Student: The target is the gamma subunit of a bacterial sarcosine oxidase: MANVKMHEIVKMRHGVENILISDLVAENESNVQIAHKPFLSKLLTKGIHWDSKIENAIQNRFGVLPERGRAVSNNSWTAISWGGSEYLMINTNTPSVLKGLDDHKQSGEDGIIMVDVSSAYECFSISGTAAIDLIKTCCFLDVDDPSFSINSVATCRLGSFRIVMHKISQPALFDFYVERSLAIPFVRYLAVNGYPFKVSYSKS

The starting design is an antibody Fv: VH: QVQLQESGAGLVKPSETLSLTCGVAGGSINNQFLSWIRQPPGKGLEWIGEIYYTGFTNYNPSLKSRVTISVDTSKSQFSLKLSSVTAADTAVYYCARLQTNNYSYRPLGYWGQGTLVTVSS VL: DIQMTQSPSILSASVGDRVTITCRASQSIYKYLAWYQQKPGKAPTLVIYDASNLQSGVPSRFSGTESGTEFTLTISSLQPDDFATYYCQQLNYIPRTFGQGTKLEIK

Here is the predicted structure of the unmutated complex.
């Protein structure tokens, strides 16, 4: 019989709360830290047409617009270039942020379509003295190239996983976005390939 | 309204450890960088270090051997320990948080009021 | 370490003057520079972020510009509340270096 208390079972819900990788992680020191970032509010936004009107609409609606391959923030929003004419809009402030977006905005009335993808993607933070080494083991993107700077964003493949990577800080702090259905296998993939570097995992 | 408040002993003996805690109220520390800055009396600001809520730290190289910053997200608190202090460590110590929600390096928009720590000679 | 050199160290000016304070980085820091205002006995407050963006609640007479590795804080018409010490900080590299400060005094 599991000895988990019932009140802890219902306390919080996110897509990776039951990851079991204890045989793959280091208990004392680690050179790669993996942290789950739950409870991000995420809106995938895209234009109805492939023109500059989408950029104007996003700027007017959210107050930020990133350059291609970049992320940018103001006090309310972080906007991540998601590829093509698509943008991921992130907010961690309050539940009322999404409520203020009005349902009719999701129907394309401002020349944009917005979809709440908060539960469709999971975010993992990857850091540590060996984080770049791990990423290079798994991916052809040269993440230590000087042109891949703070707030650089790339869609890339780590092994069989297509992810979006956002460089948060130097020397090596990255956020990885992966489809929720692939989140558990992805974390295990990172832990396996990170074993030589000593990996830690935490729920945030 | 995000509010930060430093706490800890205002007097520390030489060679001992300076220990401060910063409480963060009115906002989550999730997805935030949290910083310690100090200012010796009559002098400029010195960045001590920072911690991301996941535990990732960056320290001023001049202090790295003596400094430890830690975070307790369940209490919305983070701490500073500076070992082997001397009179040169006498300063007003500030805690601070980023202005923006959770990404990119933004300047410190939220500061505590500061606490003077004196190292008695 | 990146050196942040502020000039002048002390600036005397009168109400209504246009004043400029300069901060030079020893190498490129992109746009990741902040300006802070500090009054005696108080914590610093943010004025400008990302070199040129005005922080919410800061009067529009404050502005920031960049040219290469030089960054300038300008107050277009100095008010009594503006007499304080100003610091720049670079945020691209570790340590997150502050300039040494510029004290803006009443002439």
């Amino acid at each position: 019989m599991a000895n988990v208390k019932m009140h802890e079972i219902v306390k919080m819900r996110h897509g990776v709360e039951n990851i079991l990788i204890s045989d793959l992680v280091a208990e004392n020191e680690s050179n790669v830290q993996i942290a789950h970032k739950p409870f991000l509010s995420k809106l995938l936004t895209k234009g109805i047409h492939w023109d500059s009107k989408i950029e104007n609409a996003i700027q007017n609606r959210f107050g930020v617009l990133p350059e291609r391959g970049r992320a940018v923030s103001n006090n309310s929003w972080t906007a991540i270039s998601w590829g093509g004419s698509e943008y991921l809009m992130i907010n961690t402030n309050t539940p009322s942020v999404l409520k203020g977006l009005d349902d009719h905005k999701q129907s394309g009335e401002d020349g944009i379509i917005m979809v709440d993808v908060s539960s469709a993607y999971e975010c993992f933070s990857i850091s540590g003295t060996a984080a770049i080494d791990l990423i290079k083991t798994c991916c052809f993107l040269d993440v230590d190239d000087p042109s891949f700077s703070i707030n650089s964003v790339a869609t890339c493949r780590l092994g069989s996983f297509r992810i979006v990577m956002h460089k948060i800080s130097q020397p090596a702090l990255f956020d990885f976005y992966v489809e929720r259905s692939l989140a558990i296998p992805f974390v295990r993939y990172l832990a396996v390939n990170g074993y030589p570097f000593k990996v830690s995992y935490s729920k945030s | 309204q995000v509010q930060l408040q430093e706490s800890g002993a205002g007097l520390v003996k030489p060679s001992e450890t300076l220990s401060l805690t910063c409480g963060v109220a009115g906002g989550s520390i999730n997805n935030q960088f949290l910083s310690w800055i100090r200012q010796p009396p009559g002098k400029g600001l010195e960045w001590i270090g920072e911690i991301y809520y996941t535990g990732f730290t960056n320290y001023n190289p001049s202090l790295k051997s003596r400094v430890t910053i830690s975070v307790d997200t369940s209490k919305s608190q983070f701490s500073l320990k500076l070992s082997s202090v001397t009179a040169a460590d006498t300063a007003v110590y500030y805690c601070a948080r980023l202005q923006t929600n959770n990404y990119s390096y933004r300047p410190l928009g939220y500061w505590g009021q500061g606490t003077l720590v004196t190292v008695s000679s | 370490d990146i050196q942040m050199t502020q000039s002048p160290s002390i600036l005397s000016a009168s109400v209504g003057d246009r004043v400029t304070i300069t901060c030079r980085a020893s190498q490129s820091i992109y746009k990741y520079l902040a300006w802070y205002q500090q009054k005696p006995g108080k914590a610093p407050t943010l004025v400008i972020y990302d070199a040129s963006n005005l922080q919410s609640g800061v009067p529009s007479r404050f502005s920031g510009t960049e040219s290469g590795t030089e960054f300038t804080l300008t107050i277009s018409s100095l008010q009594p509340d503006d007499f304080a010490t100003y610091y720049c900080q670079q945020l691209n590299y570790i340590p997150r270096t502050f300039g040494q400060g510029t004290k803006l005094e009443i002439k």

How does it sit?

Tutor: All structures and binding effects here are predictions, with no binder made or tested. Each chain is numbered sequentially; H: and L: mark the heavy and light chains, and target residues have no prefix.

The heavy chain dominates. H:N31 and H:Y52 hydrogen-bond to K37, while H:F33, H:Y52 and H:F56 gather around L173 on a target strand. In CDR-H3, H:Y103 lies against T78, I90, H166 and I168.

Student: In CDR-L1, L:Y32 rests on I150 and hydrogen-bonds to its backbone and to R70. What does L:Y32R do?

Tutor: It ranks worse, so the start remains our reference, the best design so far. No reliable pose emerges to explain this, though a positive charge near R70 may be unwelcome.

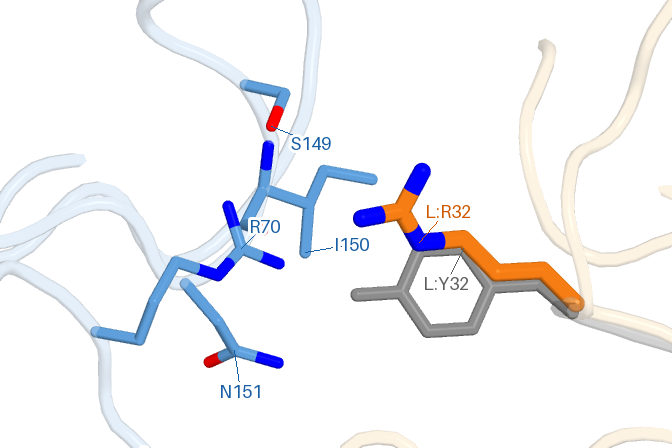
L:Y32R near R70 and I150, overlaid on the earlier pose, with the old side chain gray, the new orange and target residues blue. In every panel, a dashed line is a polar contact in that particular model; a bond that most other predictions lack is treated as absent in the text.

Student: L:R96 in CDR-L3 only grazes S169. What about L:R96Y?

Tutor: Predicted binding is far stronger, and this becomes the reference. The tyrosine has no steady target contact, but H:F33 and H:Y52 gain I168 and H:T54 gains K37, while H:F33 leaves L173 and L:Y32 loses its hydrogen bonds. The benefit seems indirect: a neutral ring may support the neighboring heavy-chain loops better than arginine.

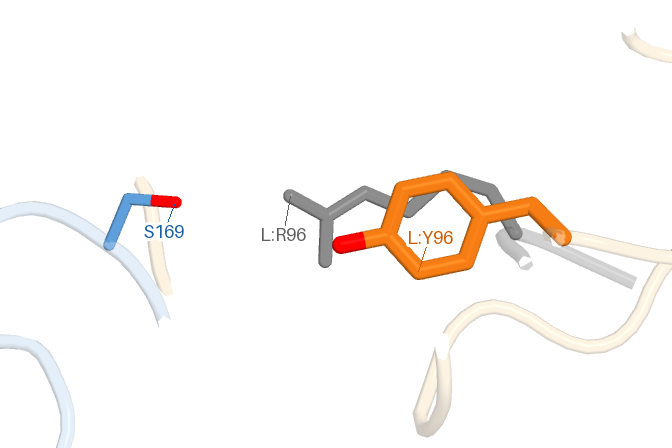
L:R96Y beside target S169.

Student: H:Y103 now touches I168, and H:R106 hydrogen-bonds to S169 and the I168 backbone. What happens with H:Y103V and H:R106A?

Tutor: The design is a far poorer predicted binder. The pose shifts, valine meets T78 and I90, and alanine has no lasting partner. Shortening both side chains probably releases the strand around I168, though their effects cannot be separated.

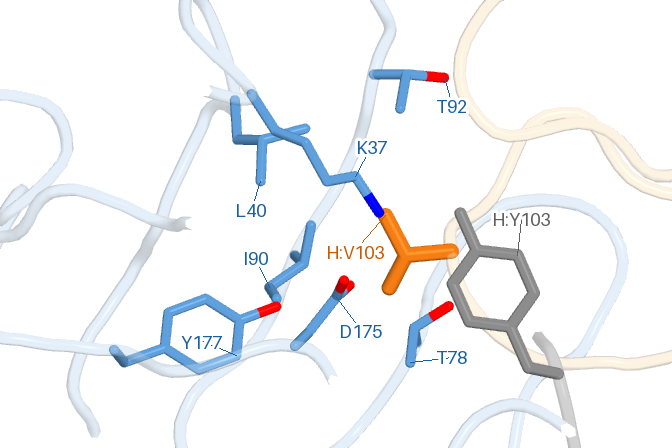
H:Y103V near T78 and I90, with the old binder overlaid on the new pose.

Student: H:Y52 bonds to K37 and touches I168 and L173, while H:N102 bonds to N151. How do H:Y52L and H:N102Q fare?

Tutor: Predicted affinity decreases. In a shifted pose, leucine keeps only L173, and glutamine contacts W77 and bonds to T78. H:N31 and H:Y53 also lose K37. Leucine lacks a hydroxyl to offer that lysine, a plausible cost, but either substitution could be responsible.

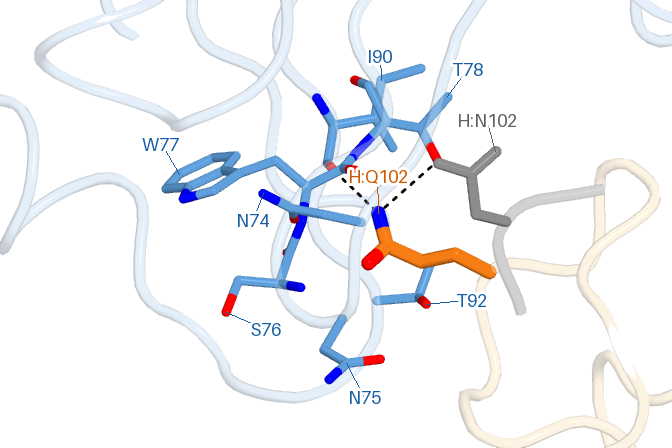
H:N102Q near W77 and T78, with the old binder overlaid on the new pose.

Student: H:T54 sits against A35 and K37, and H:T100 brushes N75. Suppose we take H:T54N with H:T100N?

Tutor: That ranks far worse. The binder moves, H:N54 merely skims S127 and L173, and H:N100 skims N74 and N75. Again H:N31 and H:Y53 let go of K37. Threonine's methyl group may suit A35 better than an amide does, although neither change is isolated.

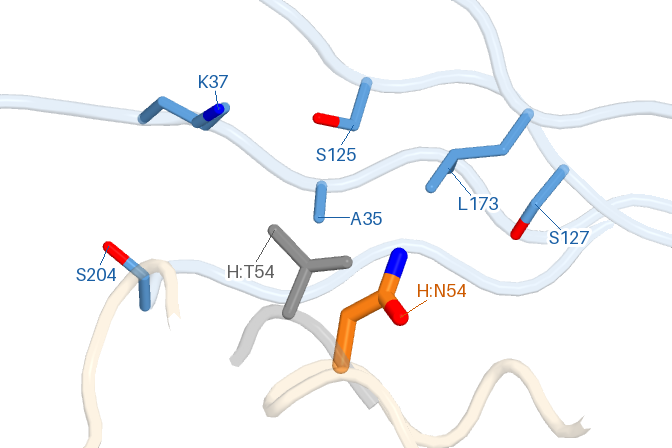
H:T54N among A35, K37, S127 and L173.

Student: H:F56 in CDR-H2 covers S127, S169 and L173. What does H:F56I give?

Tutor: A design far less likely to bind, by the model. Its pose is too uncertain to read contacts from. Isoleucine is still hydrophobic, so I infer that the ring's breadth and flatness matter on these strands.

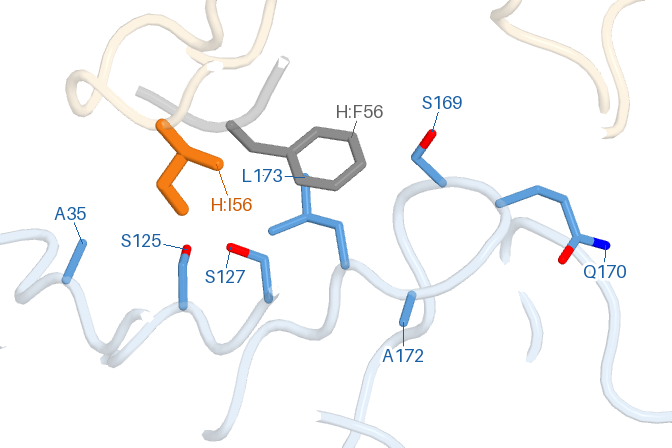
H:F56I with S127, S169 and L173.

Student: L:Y30 has no stable contact, and L:I94 just reaches Q170. What about L:Y30N with L:I94P?

Tutor: This is a better predicted binder, and both substitutions enter the reference. Proline settles against Q170, and L:Y93 gains Q170 and P171, although H:N102 and H:S104 lose hydrogen bonds. Proline restricts the backbone and may hold CDR-L3 against this target loop. L:N30 still lacks a steady partner, but could contribute indirectly.

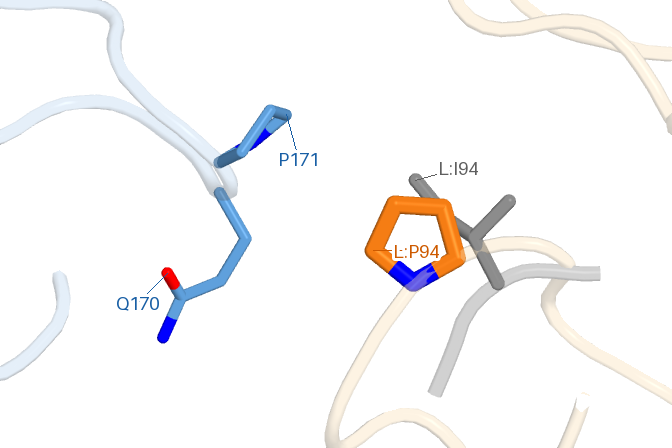
L:I94P beside Q170 and P171.

Student: In this reference, H:R106 leans on I150. How does H:R106L compare?

Tutor: Predicted binding is weaker. Leucine makes no consistent contact, though H:Y103 gains I90 and L:Y32 bonds to R70. Arginine's reach may be what counts, which would also fit the earlier alanine's lack of contact.

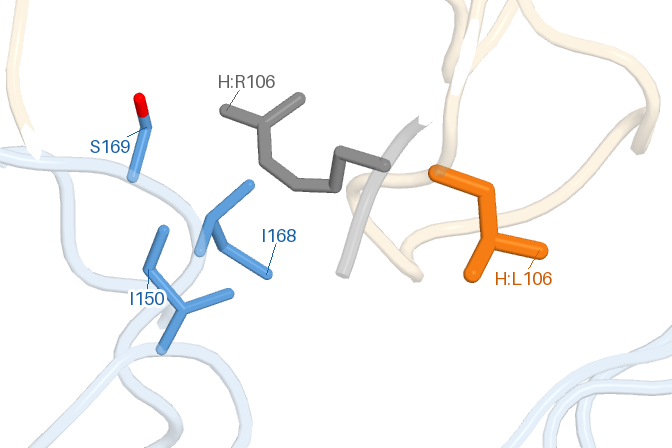
H:R106L with I150, I168 and S169.

Student: H:T54 still touches A35 and K37, and H:N101 shares a backbone hydrogen bond with S73. What follows from H:T54F and H:N101K?

Tutor: The pair ranks worse. Phenylalanine keeps both contacts and adds S125 and L173, but H:F33 loses L173 and lysine only grazes S73. The ring may crowd its neighbors, or the lost backbone bond may be the cost. A residue can touch more without the design improving.

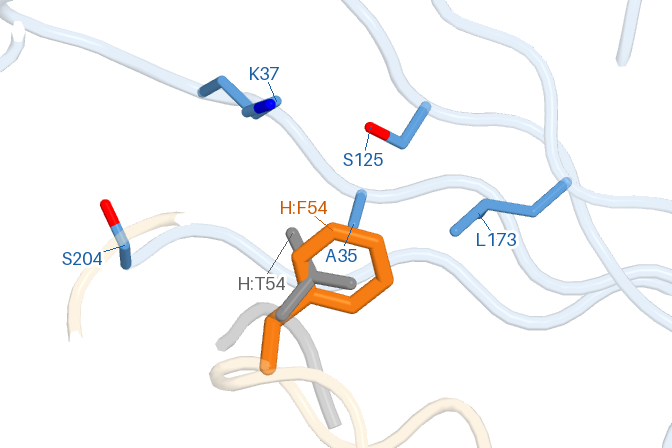
H:T54F among A35, K37, S125 and L173.

Student: H:S28 brushes N93, and L:Y96 lightly touches S169 and Q170. And H:S28P with L:Y96W?

Tutor: Predicted affinity increases, making this the reference. Proline remains marginal at N93, tryptophan has no steady target contact, and H:N102 regains its bond to N151. These contacts do not reveal which substitution helps.

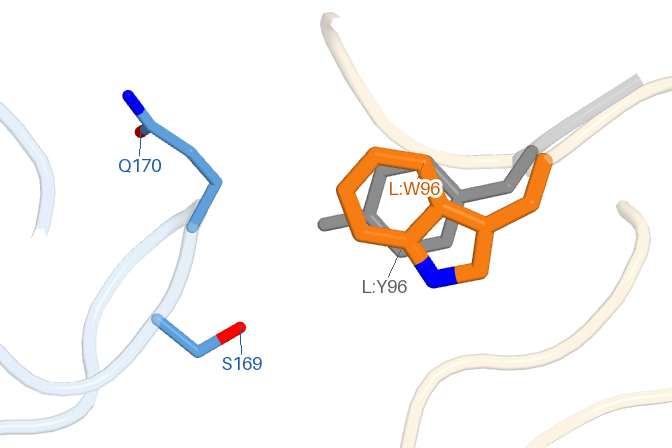
L:Y96W near S169 and Q170.

Student: What if H:P28S restores the serine at that faint N93 contact?

Tutor: Predicted binding is about the same, and the reference keeps proline. Serine holds no regular contact. That points to L:Y96W as the source of the previous gain, perhaps because a larger ring braces the loops better.

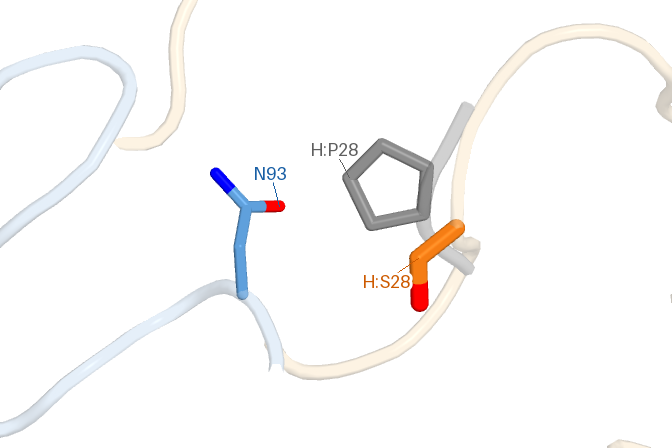
H:P28S near target N93.

Student: H:Y53 lies against K37, and L:P94 against Q170. How about H:Y53Q and L:P94L?

Tutor: Together they rank far worse. Both keep their partners, and the leucine backbone even bonds to Q170. Despite other new contacts, however, H:Y103 loses H166 and I168, and H:N102 loses N151. The cost may lie in unsettling CDR-H3, through either substitution.

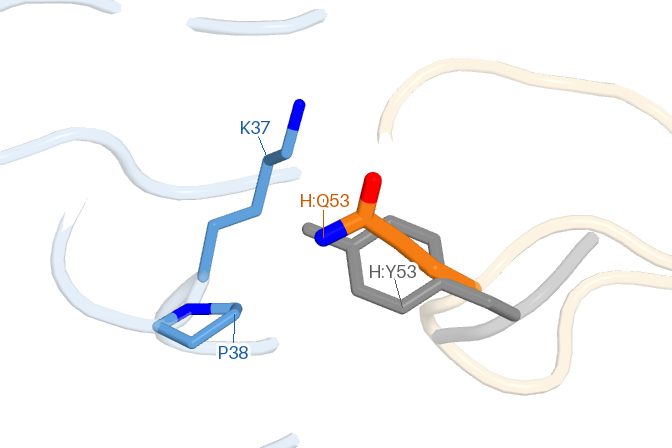
H:Y53Q beside K37 and P38.

Student: The H:N101 backbone bonds to S73, and H:Y103 rests on H166 and I168. What do H:N101S and H:Y103I do?

Tutor: Predicted affinity decreases sharply. Serine only skims S73 and N74, and isoleucine finds no stable contact. As with valine, a short branched side chain seems unable to reach where tyrosine does, though both designs carry a second substitution.

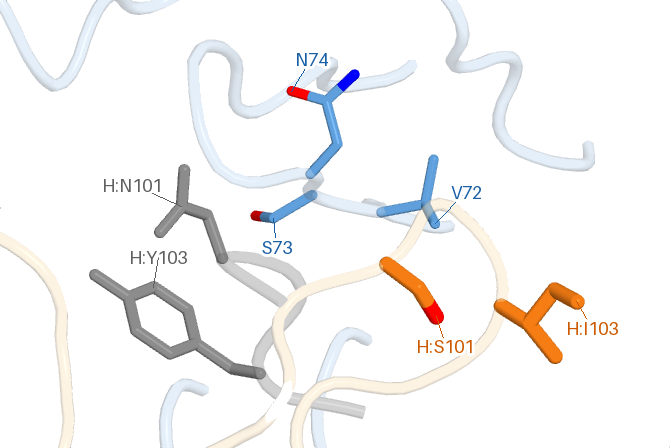
H:N101S and H:Y103I with V72, S73 and N74, the old binder overlaid on the new pose.

Student: H:S104 hydrogen-bonds to N151. What is the effect of H:S104P?

Tutor: It is a poorer predicted binder. Proline hardly reaches I150 and N151, and H:N102 also loses its N151 bond. H:T100 gains a bond to N75, but H:F33 leaves L173 and H:T54 leaves A35. With neither a hydroxyl nor a backbone NH, proline probably suits this polar spot badly, and it may also bend the loop.

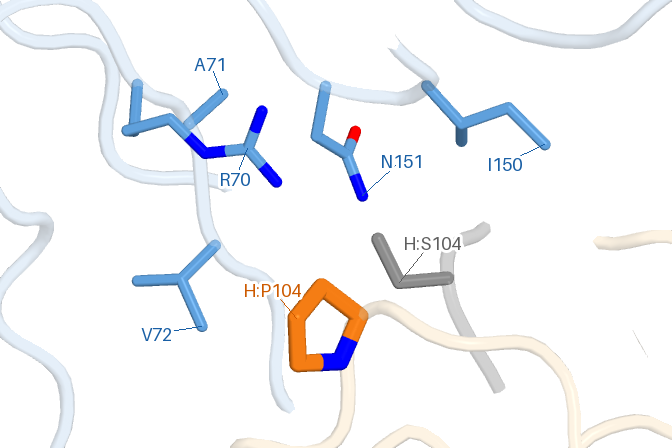
H:S104P near I150 and N151.

Student: H:Y53 contacts K37, and H:F56 contacts S127 and L173. How does H:Y53E with H:F56L rank?

Tutor: Far worse. The pose shifts, and glutamate bonds to S204 rather than pairing with K37. Leucine touches P171 and L173, while H:T54 loses A35 and K37 and H:Y52 loses I168. Removing two rings probably unseats CDR-H2, consistent with the earlier designs altered at these positions.

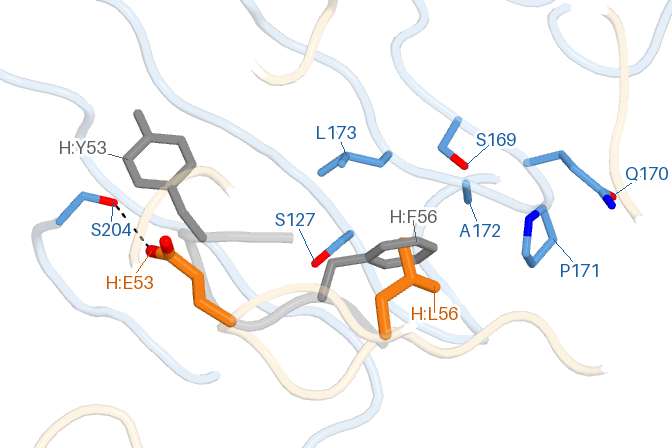
H:F56L and H:Y53E with S127, P171, L173 and S204.

Student: Which design is best overall?

Tutor: The one carrying H:S28P, L:Y30N, L:I94P and L:R96W. It ranks far better than the start, with a confidently predicted interface. Its sequence is: VH: QVQLQESGAGLVKPSETLSLTCGVAGGPINNQFLSWIRQPPGKGLEWIGEIYYTGFTNYNPSLKSRVTISVDTSKSQFSLKLSSVTAADTAVYYCARLQTNNYSYRPLGYWGQGTLVTVSS VL: DIQMTQSPSILSASVGDRVTITCRASQSINKYLAWYQQKPGKAPTLVIYDASNLQSGVPSRFSGTESGTEFTLTISSLQPDDFATYYCQQLNYPPWTFGQGTKLEIK

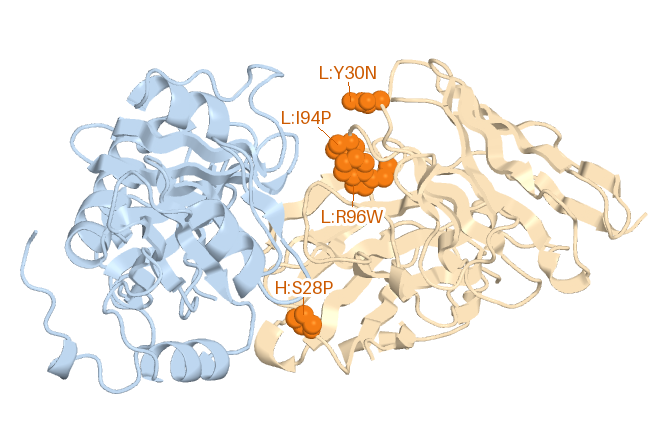
The final complex, with the target pale blue, the binder pale orange and side chains differing from the start as orange spheres.

Student: So what does this target want from a binder?

Tutor: The predictions favor aromatic rings over its strands: H:F33 and H:Y52 on I168 and L173, H:F56 on S127 and L173, and H:Y103 on H166 and I168. Around K37, they favor hydrogen bonds from H:N31 and H:Y52, flanked by H:Y53 and a compact H:T54. Small polar residues, H:N102 and H:S104, suit N151, while the H:N101 backbone meets S73.

In the light chain, they favor proline at L:94 beside Q170, on evidence from paired substitutions, and an aromatic at L:96, preferably tryptophan, apparently as indirect support. They disfavor arginine at L:32, proline at H:104, shortening H:R106, and trading the interface rings for smaller aliphatic side chains, most clearly at H:F56.